# Binding a ubiquitin-like domain across a mixed hydrophobic and charged surface

This site asks a binder to cover exposed hydrophobic side chains while accommodating the acidic and basic groups around them. The target is a ubiquitin-like domain-containing protein from Alphaproteobacteria, and the binder is a helical minibinder of 82 residues.

Target sequence: MTHIVFIAVQGHDRLVEVDLPENASIEIVHATVKATGIEIDQEFILFHDEDDEPIEWQGHKRPHRIKHGAKLHLARCRKIDVTIHYLEQTKHHSFAPGARVRRVKTWAVDHFKLAKRDAAEHVLQVCGGTDRPPTDTPLHKLVKHGHCELCFDLVPDIRVEG

Starting binder: NRSREELRAAAETFVLAFADLEERGDATEEEYEGVRRVFAESAGPRLARKFADRVRLMVARRIRIRRDLRGVLDSFDRILDE

Predicted starting complex, target first:
Amino acid sequence: MTHIVFIAVQGHDRLVEVDLPENASIEIVHATVKATGIEIDQEFILFHDEDDEPIEWQGHKRPHRIKHGAKLHLARCRKIDVTIHYLEQTKHHSFAPGARVRRVKTWAVDHFKLAKRDAAEHVLQVCGGTDRPPTDTPLHKLVKHGHCELCFDLVPDIRVEG
Amino acid sequence: NRSREELRAAAETFVLAFADLEERGDATEEEYEGVRRVFAESAGPRLARKFADRVRLMVARRIRIRRDLRGVLDSFDRILDE
Repeated sequence: MTHIVFIAVQGHDRLVEVDLPENASIEIVHATVKATGIEIDQEFILFHDEDDEPIEWQGHKRPHRIKHGAKLHLARCRKIDVTIHYLEQTKHHSFAPGARVRRVKTWAVDHFKLAKRDAAEHVLQVCGGTDRPPTDTPLHKLVKHGHCELCFDLVPDIRVEG
Repeated sequence: NRSREELRAAAETFVLAFADLEERGDATEEEYEGVRRVFAESAGPRLARKFADRVRLMVARRIRIRRDLRGVLDSFDRILDE
């Protein structure tokens, strides 16, 4: 049975759809991505969804955990080093490239010890500007080319009265 | 009866309308079906159902279909090439 999977590639905006038959090898994934015109090399690593560890692929057998409709990530970064500022405090933690902004916020509110009510009123904002990425954004989509690091401010989600 | 360009434009309109409903957070199943039915007027019922199912699968995996619109429409192109 052939599964369809969706792949987000670090450094590229295009979502790639791949057909994976049961006897697929990881080479089919790489070949399909390259066929769309996306340049990747041998150092790109495949992750399932928000998993902390890369997918282990054995020969020409589609890993059982890859289900129909799975969301995958091809990333050059094995981990993304995240710095988070809250008030005058700073904390650091590494996340998998497929981790989403929501997971970083959850980690931050826990480690900065925000009360539940306060946590709901806060959002992550990219340092040095006003960009507030949607919570479902994978971290690898936010890193700069050639980098494996991100910086966020944990700030109040201020509503503008109109 | 429709050219490939017309079908792709209809698919884009469908995806954006679907995204609008998704972003509201309170859209009814009737509203989702309405968007699909409009698309079916251009694409026919079989193609409209197949692509709508694919878009629902993407959304179920928390793919932001508006942000990834190019890739969503590439998926439509692949369905047309079948």

Every structure and binding outcome here comes from prediction, not measurement.

At the start, binder Arg54, Leu57, Met58 and Ile63 gather around target Phe6, while helix 4 meets target Leu15, Glu17 and Asp19. Each variant edits the baseline, meaning the best binder so far, and its edits carry forward only if they improve on it.

## 1. Positions 62 and 74

Glycine in place of Arg62, with glutamate in place of Asp74, seems highly unfavorable to predicted binding. Loop residue Arg62 forms salt bridges with target Glu50 and Asp136, whereas Asp74 in helix 4 only grazes target Arg14. The variant cannot be placed reliably, and the missing arginine is the likelier cause.

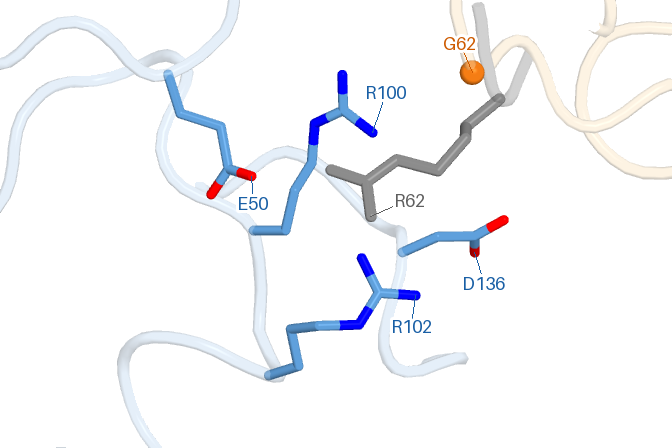
Glycine in place of Arg62 near target Glu50, Arg100 and Asp136, with the old side chain gray, the new residue orange and target residues blue. Here and below, any dashes link polar atoms that lie close in one sampled model; the text counts only contacts that most of the models share.

## 2. Positions 57 and 61

For glutamine in place of Leu57 and tyrosine in place of Arg61, the model reports severely impaired binding. Both original helix 3 residues rest against target Gly69, and Arg61 hydrogen-bonds to its backbone. No dependable complex emerges. Added polarity beside target Phe6 or a bulky ring against the backbone could be responsible.

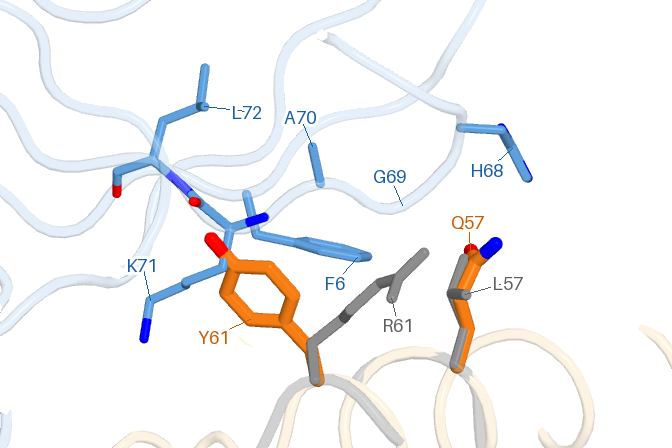
Glutamine in place of Leu57 and tyrosine in place of Arg61, overlaid on the baseline pose near target Phe6 and Gly69.

## 3. Positions 54 and 68

Asparagine in place of Arg54, with alanine in place of Asp68, seems to hurt predicted binding badly. Arg54 in helix 3 touches target Phe6 and pairs with Glu17; Asp68 in helix 4 touches target Leu15 and pairs with Lys141. The new arrangement is uncertain, but neither neutral replacement can form a salt bridge.

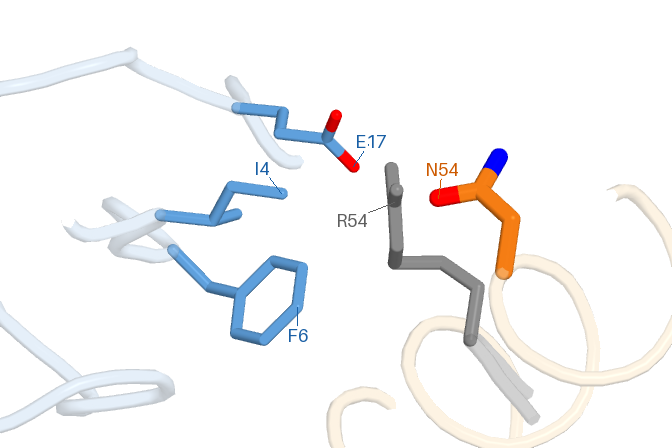
Asparagine in place of Arg54, overlaid on the baseline pose near target Ile4, Phe6 and Glu17.

## 4. Positions 62 and 78

Introduced together, lysine in place of Arg62 and histidine in place of Arg78 compromise computed affinity. Lys62 still lies against target Arg100 and Asp136 but makes neither salt bridge. In helix 4, His78 merely brushes target Glu17, where arginine bridges both Glu17 and Asp19. Arginine's long reach and broad charged tip may matter at either position.

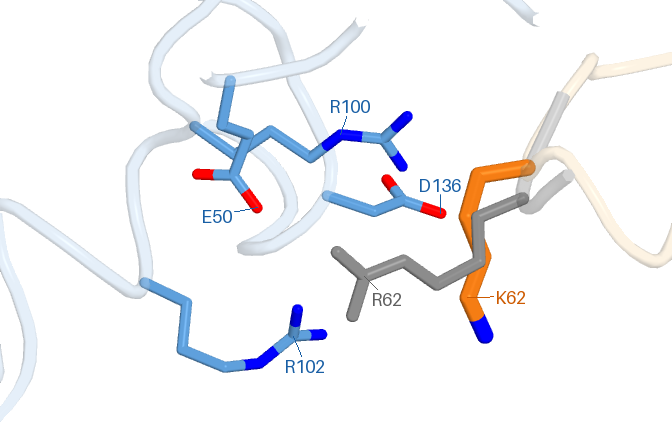
Lysine in place of Arg62 near target Glu50, Arg100 and Asp136.

## 5. Positions 54 and 68

The predicted effect of isoleucine in place of Arg54 and leucine in place of Asp68 is to reduce binding. No trustworthy geometry results, but hydrophobic side chains apparently do not compensate for the charge pairs with target Glu17 and Lys141.

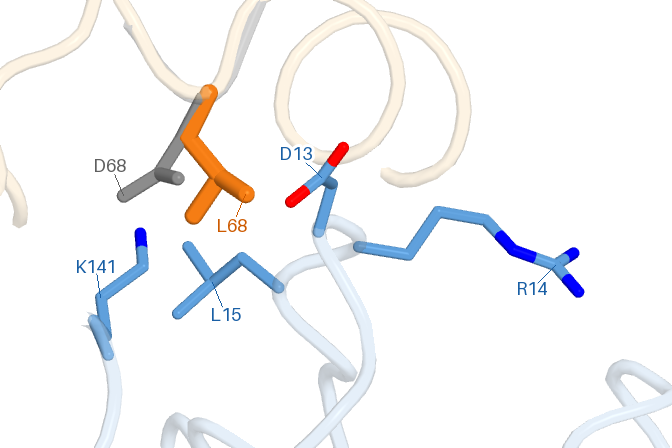
Leucine in place of Asp68, overlaid on the baseline pose near target Leu15 and Lys141.

## 6. Position 78

According to the model, glutamate in place of Arg78 sharply decreases binding. This lone edit puts a negative charge where arginine pairs with target Glu17 and Asp19. Repulsion is a reasonable inference, although the variant has no settled placement.

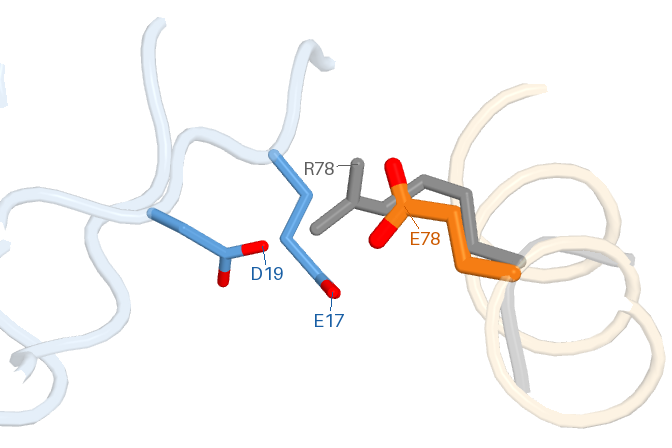
Glutamate in place of Arg78, overlaid on the baseline pose near target Glu17 and Asp19.

## 7. Positions 61 and 70

Alanine in place of Arg61, with glutamate in place of Arg70, appears favorable to modelled binding. Ala61 gives up hydrogen bonds to target Gly69 and Arg100 and touches Phe6 instead. In helix 4, Glu70 finds no consistent partner, but the edit removes a positive charge beside target Arg14. Relieved repulsion may outweigh the lost contacts, though neither edit is tested alone. Binder Arg54 also shifts from target Phe6 to Ile4. Both edits enter the baseline.

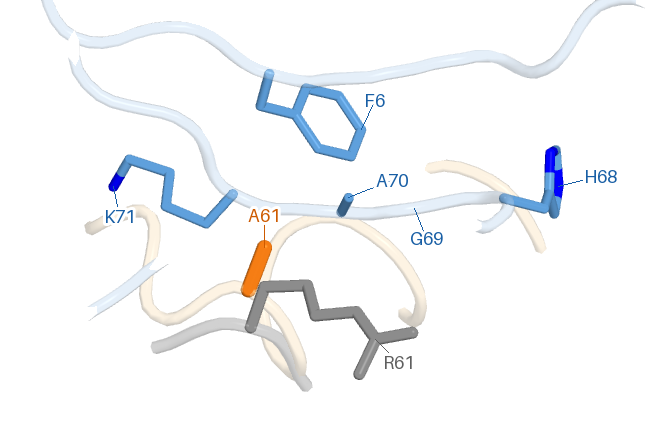
Alanine in place of Arg61 near target Phe6 and Gly69.

## 8. Positions 54 and 57

The prediction for methionine in place of Arg54 and proline in place of Leu57 is greatly impaired binding. Methionine cannot keep the salt bridge to target Glu17, and proline may distort helix 3 where leucine covers target Phe6, His68 and Gly69. There is no reliable structure to distinguish these explanations.

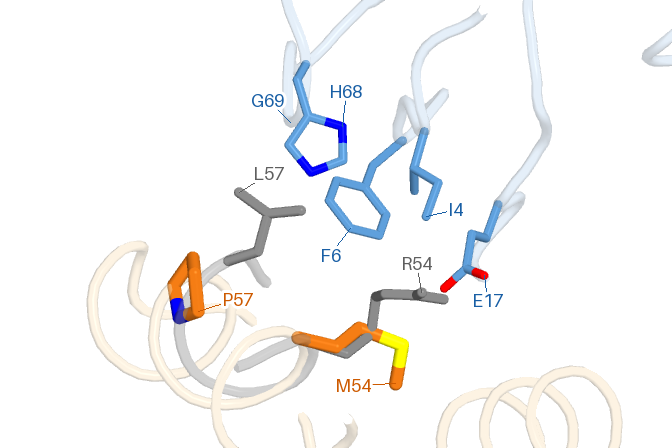
Methionine in place of Arg54 and proline in place of Leu57, overlaid on the baseline pose near target Phe6, Glu17 and Gly69.

## 9. Positions 62 and 75

Glycine in place of Arg62, with phenylalanine in place of Ser75, is expected to hurt considerably. The edits remove the side chains that pair with target Glu50 and, from helix 4, hydrogen-bond to target Glu17. Glycine may also loosen the loop, but how this variant sits is unresolved.

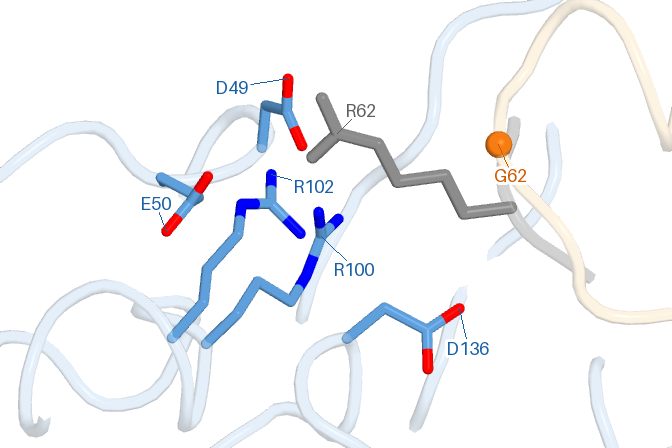
Glycine in place of Arg62 near target Asp49, Glu50 and Arg100.

## 10. Position 54

On its own, leucine in place of Arg54 gives a heavily compromised predicted affinity. Leucine could in principle pack against target Ile4, as arginine does, yet no convincing complex forms. This suggests that the salt bridge to target Glu17 is an important part of arginine's contribution.

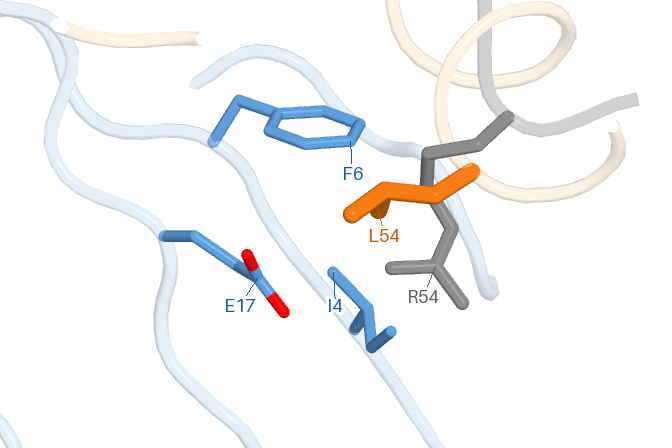
Leucine in place of Arg54 near target Ile4, Phe6 and Glu17.

## 11. Positions 61 and 67

Relative to the baseline, glutamine in place of Ala61 and leucine in place of Arg67 improve computed binding. Gln61 reaches target Gly69, and its backbone hydrogen-bonds to target Arg100. Leu67 in helix 4 skims target Thr137 and Lys141, where arginine has no stable contact. Binder Ile63 also regains its packing against target Lys71. Glutamine may supply reach without charge, and leucine may better suit the nearby Lys141. Both edits carry forward.

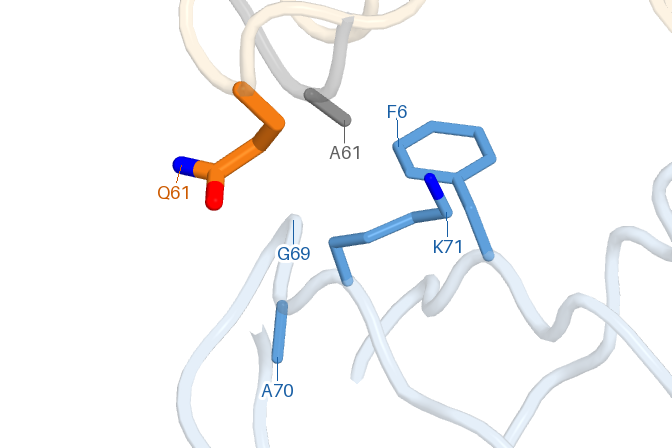
Glutamine in place of Ala61 near target Phe6, Gly69 and Lys71.

## 12. Positions 54 and 57

In the model, glutamate in place of Arg54 and phenylalanine in place of Leu57 decrease binding steeply. The first sets an acid beside target Glu17, and the second may crowd target Phe6, His68 and Gly69. Without a credible pose, both remain inferences.

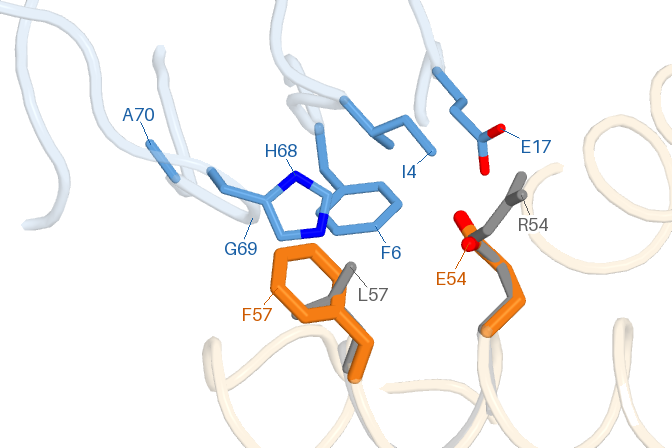
Glutamate in place of Arg54 and phenylalanine in place of Leu57, overlaid on the baseline pose near target Phe6, Glu17 and His68.

## 13. Position 64

Asparagine in place of Arg64 seems favorable to predicted binding. Arginine in this loop position only leans on target Asp136, while asparagine keeps that contact and adds a hydrogen bond. Binder Arg62 also gains a salt bridge to target Asp49. A short, well-placed donor apparently serves better than an unpaired charge, and Asn64 joins the baseline.

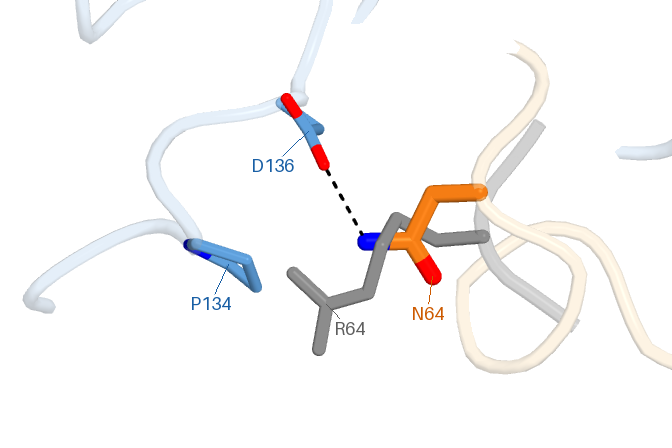
Asparagine in place of Arg64 near target Pro134 and Asp136.

## 14. Positions 71 and 75

For aspartate in place of Gly71 and phenylalanine in place of Ser75, the model returns much weaker binding. Both helix 4 positions nevertheless gain contacts. Where glycine hardly meets target Leu15, Asp71 hydrogen-bonds to its backbone and pairs with target Arg14. Phe75 spreads over target Phe6, Leu15, Val16 and Glu17. However, the hydrogen bonds from Ser75 to target Glu17 and from Asn64 to target Asp136 disappear. Added bulk may displace the binder, but the contacts do not fully explain so large a drop.

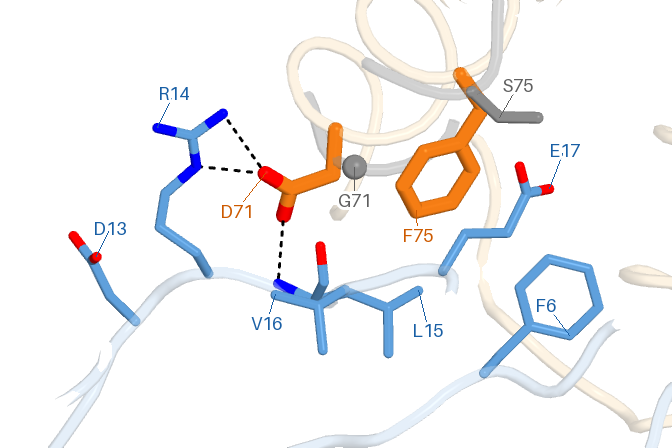
Aspartate in place of Gly71 and phenylalanine in place of Ser75 near target Phe6, Arg14, Leu15 and Glu17.

## 15. Positions 63 and 78

Tryptophan in place of Ile63, with lysine in place of Arg78, appears to hurt modelled binding greatly. In the loop, Trp63 meets the same target residues as isoleucine: Phe6, Leu15 and Lys71. Lys78 keeps a hydrogen bond to the backbone of target Glu17 but loses both salt bridges. That loss, a poorly fitting ring, or both could account for the result.

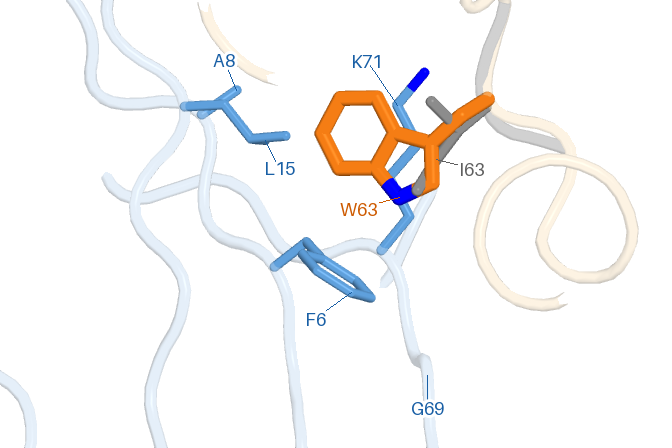
Tryptophan in place of Ile63 near target Phe6, Leu15 and Lys71.

## 16. Positions 67 and 78

Arginine in place of Leu67 and lysine in place of Arg78 leave predicted affinity severely compromised. Baseline Leu67 nestles against target Asp136 and Thr137; arginine loses this packing and brings a positive charge near target Lys141. Here Lys78 retains the salt bridges to target Glu17 and Asp19 but loses the packing and backbone hydrogen bond at Glu17, so either edit may contribute.

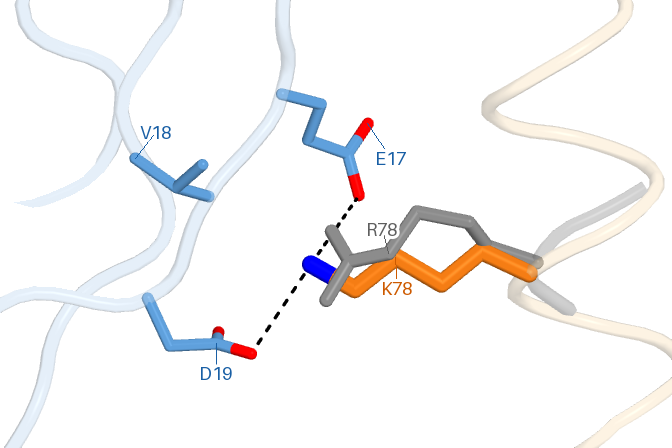
Lysine in place of Arg78 near target Glu17 and Asp19.

## The best design and what the target wants

Variant 13 is the best overall, with far better predicted binding than the start. It carries Gln61, Asn64, Leu67 and Glu70.

Final binder: NRSREELRAAAETFVLAFADLEERGDATEEEYEGVRRVFAESAGPRLARKFADRVRLMVAQRINIRLDLEGVLDSFDRILDE

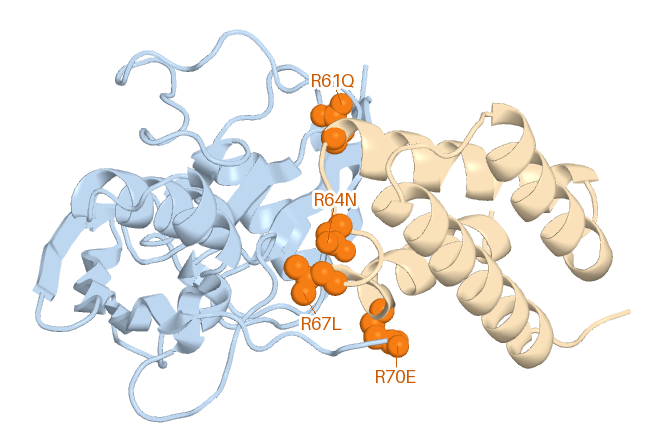
The final complex, with the target pale blue, the binder pale orange and side chains that differ from the start as orange spheres.

The predictions favor a hydrophobic center of binder Leu57, Met58 and Ile63 around target Phe6, flanked by arginines that meet the target's acids: Arg54 with Glu17, Arg78 with Glu17 and Asp19, and Arg62 with Asp49 and Glu50. Single edits support Arg54 and Arg78, while the case for Arg62 rests on paired edits.

Near the target's basic residues, they favor acidic or neutral side chains. In the final model, binder Glu70 and Asp74 pair with target Arg14, and binder Asp68 with target Lys141. Uncharged residues complete the rim, with binder Gln61 against target Gly69, Leu67 against target Thr137, and Asn64 and Ser75 hydrogen-bonding to target Asp136 and Glu17 respectively.

The predictions argue against removing or reversing the charge at binder positions 54 and 78. Less directly, paired edits caution against shortening Arg62, replacing Leu57 or Asp68, restoring positive charge at 67, or adding bulk at 63, 71 and 75, even when it creates more contacts.